Client: The target is Protein yippee-like from Pneumocystis: MKEVSLKDFNSYFCICGEYSLSISTDLKNLPKRQYDNALIVNKTKHTFRITFIKQPEPLILERENGYEKRWMYTCRRCELWLAYELQGVETAKNYLYIISKALISEPFAIS

The starting binder is: QIIFSESELQAIQFILNSDLNEIFEKAGESLDFLKKIKRIVRKLINKLLKKSGISKRVLEILKRKLELVEQVIKEKEQ

The two are predicted to dock like this:
């Protein structure tokens, strides 16, 4: 069995420039959640590494027929919201939702 | 514990994730949309100041971007 090659990973950054995500696919290939266009990472299908920090208390979103809890992830440097999960600490967590436009592929324009 | 409406969360995310060019573009498409965003976020900042759960750094960014939105609106209303 060979070691995993680094050539197939893409890195993404917070708009503040902080390294935030490496993942084995292009973010453009991920399905989008119709509700808010968040990018859906199926944790069983993709290899990834994150540096953003899961918050212990969920945000509560009022929806037409109820409430949605979001456990937010914040940039380790500037604390902007980058991603969320819909399940708490003890539940099997299959999906990570990356907030639309929260990550960029190049941390700064060179120059 | 803070409860957000859909419009409140959408307004926060628009302001936090938009740069100046996107704000100018949206002002050209619909000034009323940008005015609605301003109104929602201004009210929401006061609620966020009263409750813990959002970092002070994010609130600072939100305030600065709200000022930018206000400036763009003023320029378009001349």
């Amino acid at each position: 069995m060979k070691e995993v090659s680094l050539k197939d990973f893409n890195s993404y950054f917070c708009i503040c420039g902080e390294y935030s995500l490496s993942i084995s696919t292009d973010l453009k290939n991920l399905p989008k959640r119709q509700y808010d266009n968040a990018l859906i990472v199926n944790k069983t299908k993709h290899t990834f590494r994150i540096t953003f920090i899961k918050q212990p208390e969920p945000l509560i979103l009022e929806r037409e027929n109820g409430y949605e809890k979001r456990w937010m992830y914040t940039c380790r440097r500037c604390e902007l919201w980058l991603a969320y999960e819909l399940q708490g600490v003890e539940t099997a967590k299959n999906y990570l939702y990356i907030i639309s436009k929260a990550l960029i592929s190049e941390p700064f324009a060179i120059s | 514990q803070i409860i957000f409406s859909e419009s409140e969360l959408q307004a926060i995310q628009f302001i936090l994730n938009s740069d100046l060019n996107e704000i100018f573009e949206k002002a050209g498409e619909s000034l009323d949309f940008l005015k609605k965003i301003k109104r929602i976020v201004r009210k929401l900042i006061n609620k966020l100041l009263k409750k813990s759960g959002i970092s002070k750094r994010v609130l600072e960014i939100l305030k600065r971007k709200l000022e930018l939105v206000e400036q763009v609106i003023k320029e378009k209303e001349q």

Consultant: Every structure here, and every gain, loss or lack of change, is computed rather than measured.

Client: The first round edits the binder with N17→T/D19→E. N17 rests against target K101, while D19, in a loop, has no steady partner.

Consultant: The pair is predicted to weaken binding, so the start remains the working design. No reliable bound arrangement emerges, and the two effects cannot be separated.

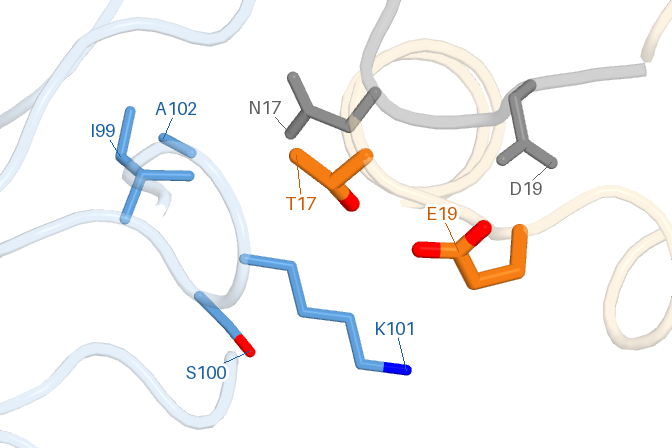
N17→T/D19→E near target S100 and K101, with old side chains gray, new ones orange and target residues blue. In every panel, a dashed line is a polar contact in that particular model; the text follows the consensus of the predictions, so the two can differ.

Client: What about I2→Y/S55→R? I2 grazes target I60, and loop residue S55 hydrogen-bonds to target E79.

Consultant: That is expected to reduce affinity sharply, leaving the binder's placement uncertain. Arginine complements glutamate in charge but may be too long for serine's spot.

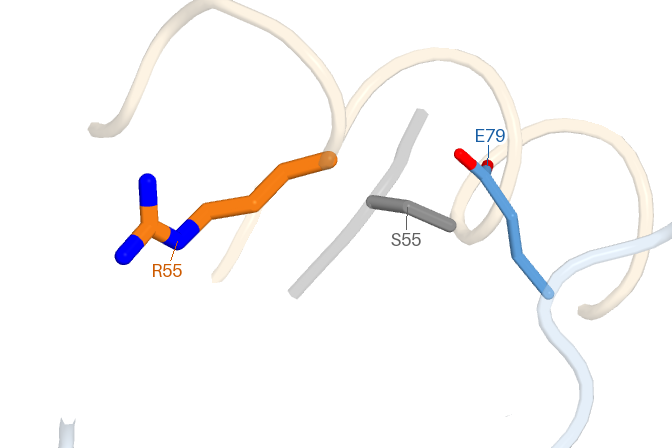
S55→R beside target E79, overlaid on the earlier pose.

Client: And E22→Q/R57→E? E22 forms a salt bridge with target K101; R57 touches target C78 and hydrogen-bonds to target R77's backbone.

Consultant: By the model, this is far less likely to bind. No dependable pose appears, perhaps because glutamine lacks the bridge's charge and glutamate cannot donate that hydrogen bond.

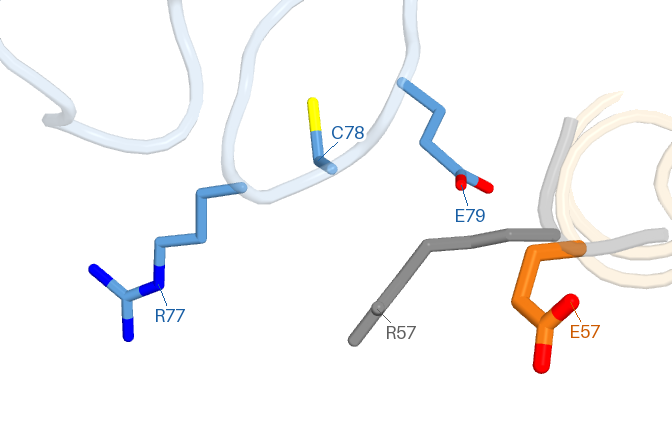
R57→E near target R77, C78 and E79, overlaid on the earlier pose.

Client: Next is F4→P/I12→L. F4 contacts target L59 and W81 and pairs its backbone with target I60 and E62; I12 brushes target W81.

Consultant: It is predicted to be very damaging, with no trustworthy complex. Proline has no backbone NH, so it probably disrupts the strand pairing.

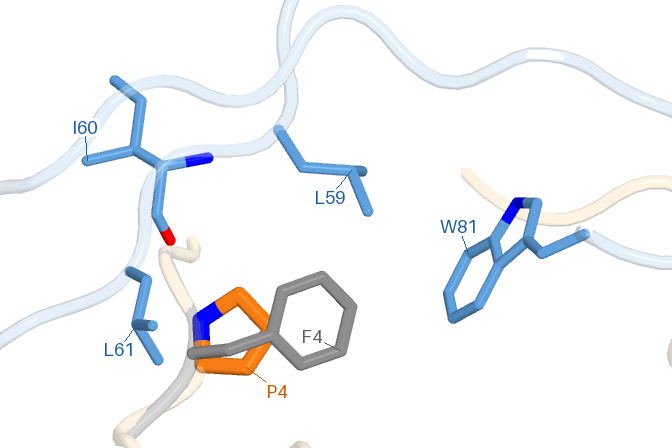
F4→P near target L59, I60 and W81, overlaid on the earlier pose.

Client: How about I3→Y/E22→W? Strand residue I3 lies against target I60 and Y67, and E22 pairs with target K101.

Consultant: Predicted binding weakens greatly, and the docking is unresolved. Added bulk or the loss of the salt bridge could be responsible.

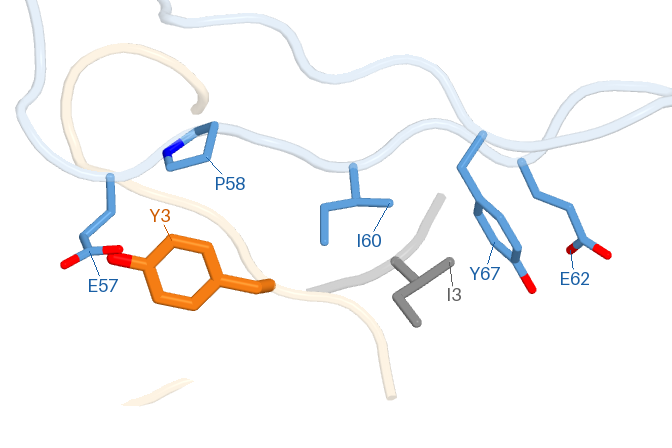
I3→Y near target I60 and Y67, overlaid on the earlier pose.

Client: And I2→L/L16→R? I2 skims target I60, while L16, in the first helix, leans on target L80.

Consultant: Expected affinity falls steeply, without a credible pose. A charge may be costly beside that hydrophobic leucine.

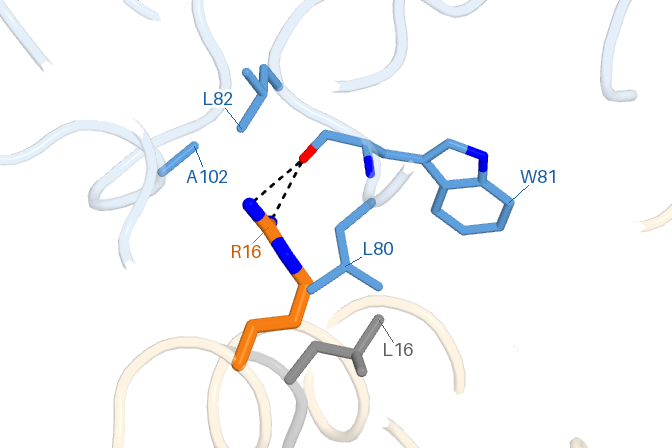
L16→R near target L80 and W81.

Client: What does E6→A do alone? E6, in the first helix, touches and hydrogen-bonds to target Y35.

Consultant: It is predicted to be very harmful, and the binder has no clear placement. Alanine cannot make that hydrogen bond, suggesting the glutamate is an anchor.

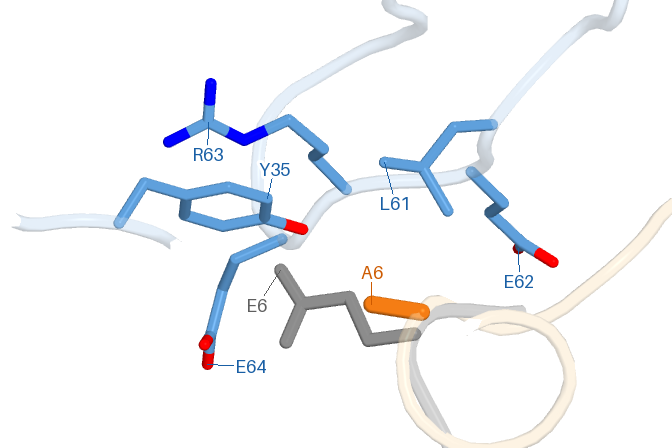
E6→A near target Y35 and R63, overlaid on the earlier pose.

Client: Then L9→G/V58→W? Both sit in helices, L9 against target L61 and W81, V58 against target E79 and L80.

Consultant: Binding becomes much less likely, by the model, with no convincing complex. Glycine may loosen the helix and remove packing, while tryptophan may crowd the target loop.

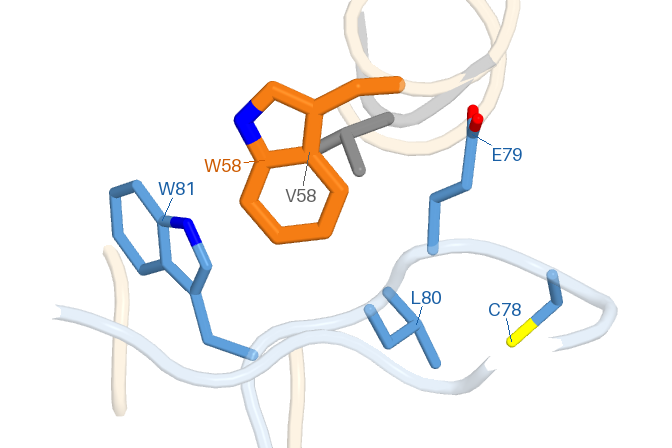
V58→W near target E79 and L80, overlaid on the earlier pose.

Client: What of I3→L/R57→S? I3 meets target I60 and Y67; R57 meets target R77 and C78.

Consultant: This is predicted to weaken binding severely, and its geometry is uncertain. Serine may be too short to reach the target backbone, though the strand edit could also matter.

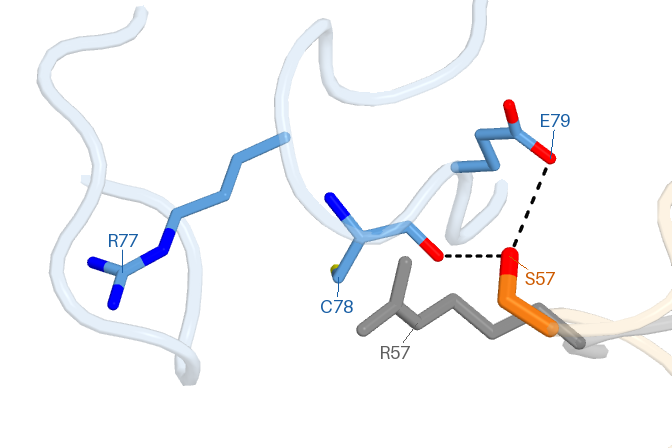
R57→S near target R77 and C78.

Client: And I2→M, where isoleucine only grazes target I60?

Consultant: It is predicted to be tolerated, with no real gain, so the start is still the working design. M2 makes a backbone hydrogen bond with target I60, possibly offset by binder S55 losing packing on target E79 and binder R57 losing its bond to target R77.

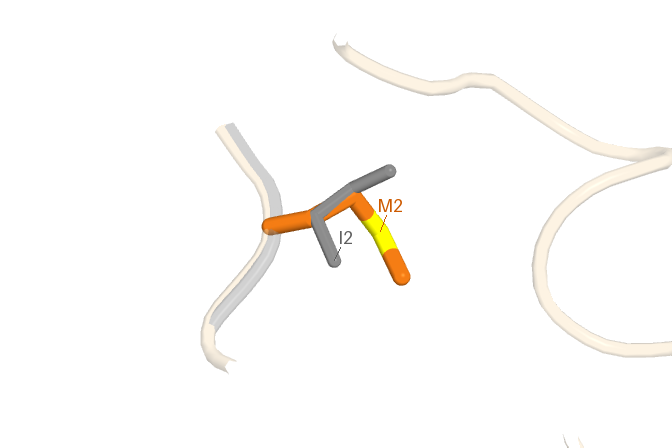
I2→M, with no target residue close enough to draw.

Client: Next comes I54→L/V58→A. Loop residue I54 touches target W81, and V58 touches target E79 and L80.

Consultant: Together they are expected to enhance affinity, and both enter the working design. L54 stays on target W81, and A58 keeps target L80. A smaller side chain may let the fourth helix settle more comfortably, though neither edit is isolated.

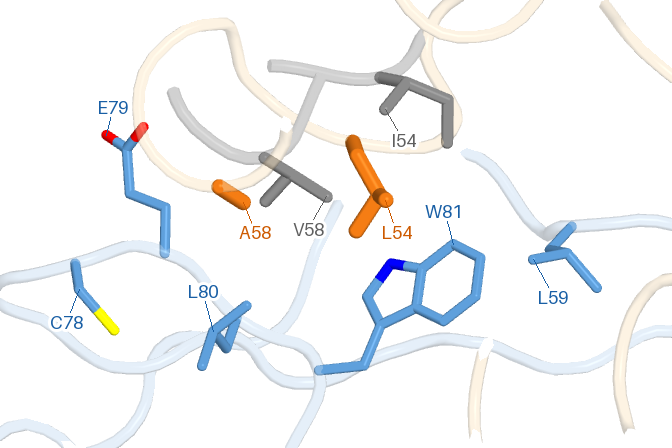
I54→L/V58→A near target E79, L80 and W81.

Client: How does R57→K/K65→R fare? R57 engages target R77 and C78; K65, further along that helix, has no lasting contact.

Consultant: The pair is predicted to be helpful and is carried forward. K57 keeps both contacts and adds target E79, whose charge may suit it, while R65 stays unengaged. Binder I12 gains packing on target W81, and binder N17 loses a hydrogen bond to target S100.

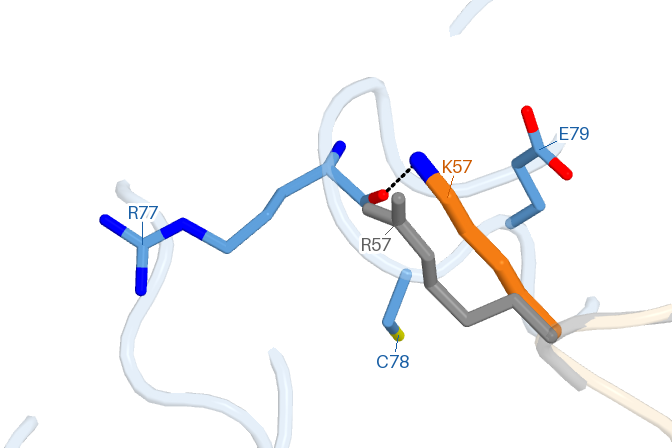
R57→K near target R77, C78 and E79.

Client: And F4→I/L16→Q? F4 now touches target L59 and pairs with target I60 and E62; L16 contacts target L80.

Consultant: They are predicted to strengthen binding and join the working design. I4 preserves those contacts and adds target L61, while Q16 keeps target L80 and hydrogen-bonds to target W81's backbone. Isoleucine suits strands and glutamine offers an uncharged polar tip, so either could contribute. Among other shifts, binder L62 gains target L80 and binder L9 leaves target W81.

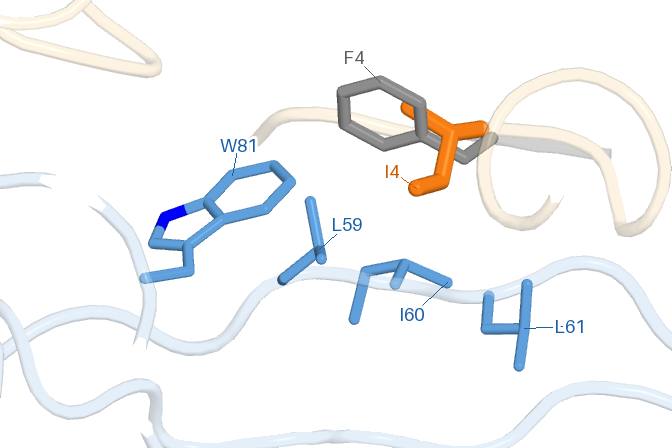
F4→I near target L59, I60 and L61.

Client: What about L9→Q/A58→Y? L9 rests on target L61, and A58 on target E79 and L80.

Consultant: A large drop in affinity is expected. Q9 still touches target L61 and Y58 adds target W81, but binder L62 loses target L80. The ring may wedge the helix away, or glutamine may suit its hydrophobic neighbour poorly.

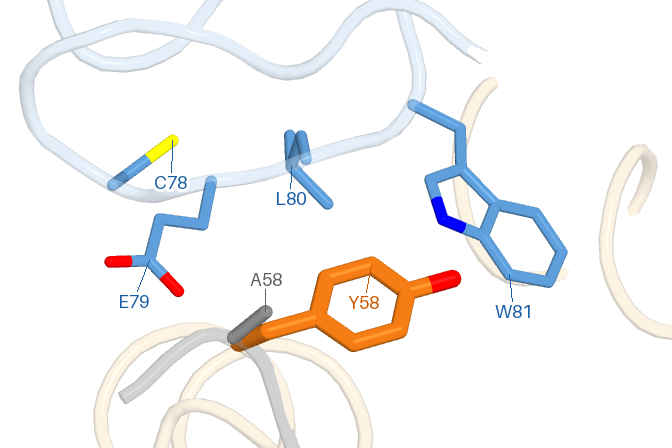
A58→Y near target E79, L80 and W81.

Client: And N17→T by itself? Here N17 touches target K101 and hydrogen-bonds to target S100's backbone.

Consultant: It is predicted to be advantageous, and the working design adopts it. T17 retains target K101 but lacks the hydrogen bond, so the contacts do not explain the gain. The first round's loss may reflect D19→E or the different background.

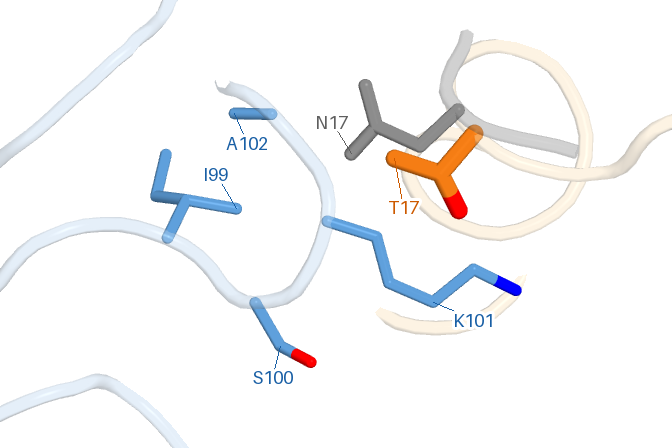
N17→T near target S100 and K101.

Client: Then I2→K/G53→L? I2 now contacts target L59 and pairs with target I60; loop residue G53 brushes target W81.

Consultant: By the model, that is less likely to bind. K2 keeps both contacts, L53 only skims target L59 and W81, and binder L48 loses target W81 as binder I4 and L9 gain it. The loop may need glycine's flexibility, or lysine may suit the strand less.

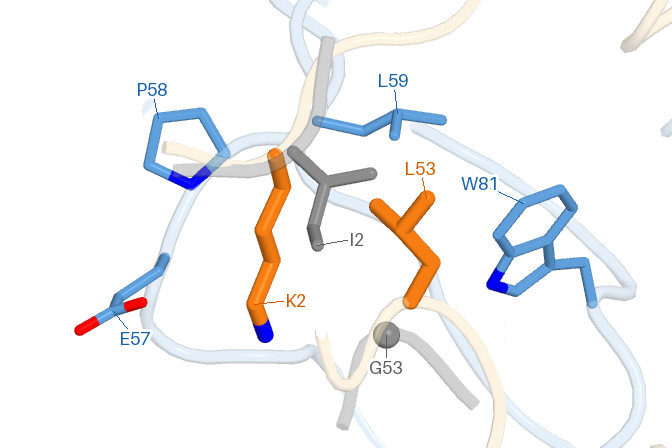
I2→K/G53→L near target L59 and W81.

Client: How about D19→E/I61→F? D19 has no regular partner, and I61, in the fourth helix, touches target C78 and L80.

Consultant: This is predicted to be harmful. E19 remains unengaged, and F61 keeps target L80 but trades target C78 for I15. The ring may fit less well, though D19→E could share the blame.

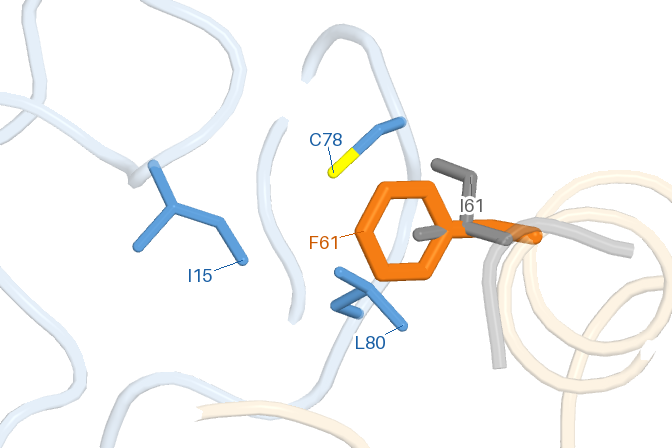
I61→F near target I15, C78 and L80.

Client: What does A58→I do, where alanine meets target E79 and L80?

Consultant: It is expected to reduce affinity greatly. I58 touches target W81 instead, while binder L48, K57 and L62 lose packing on target W81, C78 and L80, respectively. This single edit suggests there is little room here.

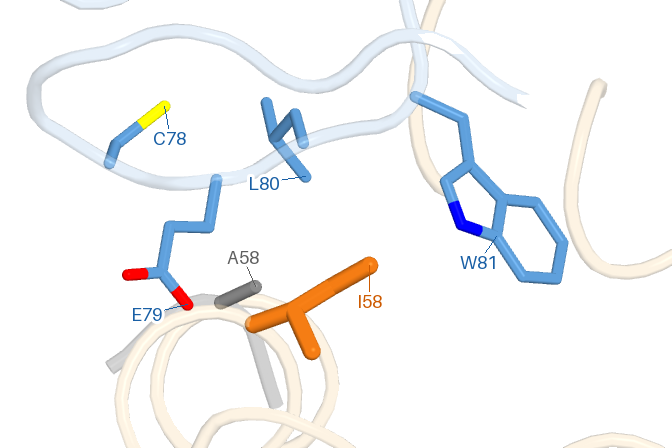
A58→I near target E79, L80 and W81.

Client: And I2→K/D19→E? I2 engages target L59 and I60, and D19 touches nothing consistently.

Consultant: Binding is predicted to weaken, so the working design stands. Contacts at the edited positions are unchanged, but amid other shifts binder K57 loses target R77 and C78, and binder L48 loses target W81. How the edits cause this is unclear.

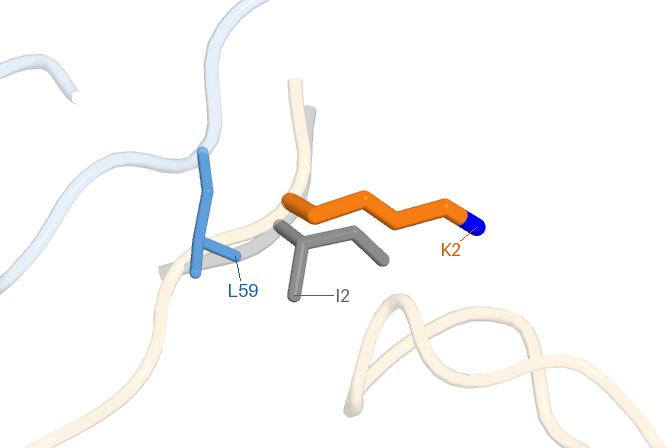
I2→K beside target L59.

Client: Which design comes out best?

Consultant: The one carrying F4→I/L16→Q/N17→T/I54→L/R57→K/V58→A/K65→R. By the model, it is far more likely to bind than the start, with a confidently predicted interface: QIIISESELQAIQFIQTSDLNEIFEKAGESLDFLKKIKRIVRKLINKLLKKSGLSKKALEILKRRLELVEQVIKEKEQ

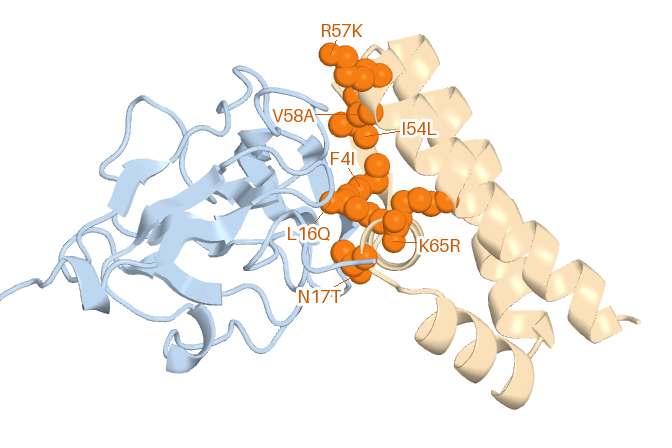
The final complex, with the target pale blue, the binder pale orange and side chains that differ from the start as orange spheres.

Client: So what does this target want from a binder?

Consultant: The predictions favor a hydrophobic strand at binder positions 2 to 4, paired with the backbone of target I60 and E62, with binder L9 on target L61. They favor binder I12, L48 and L54 around target W81, and binder I61 and L62 on target L80, beside a small alanine at 58.

The preferred polar partners are binder E6 for target Y35, Q16 for target W81's backbone, S55 for target E79, K57 for target R77's backbone, and T17 and E22 for target K101.

The clearest things to avoid, from single edits, are trimming binder E6 and enlarging binder A58. Paired edits also caution against proline at 4, glycine or glutamine at 9, arginine at 16 or 55, lysine at 2, glutamate at 19, losing the charge at 22, and a short or acidic side chain at 57.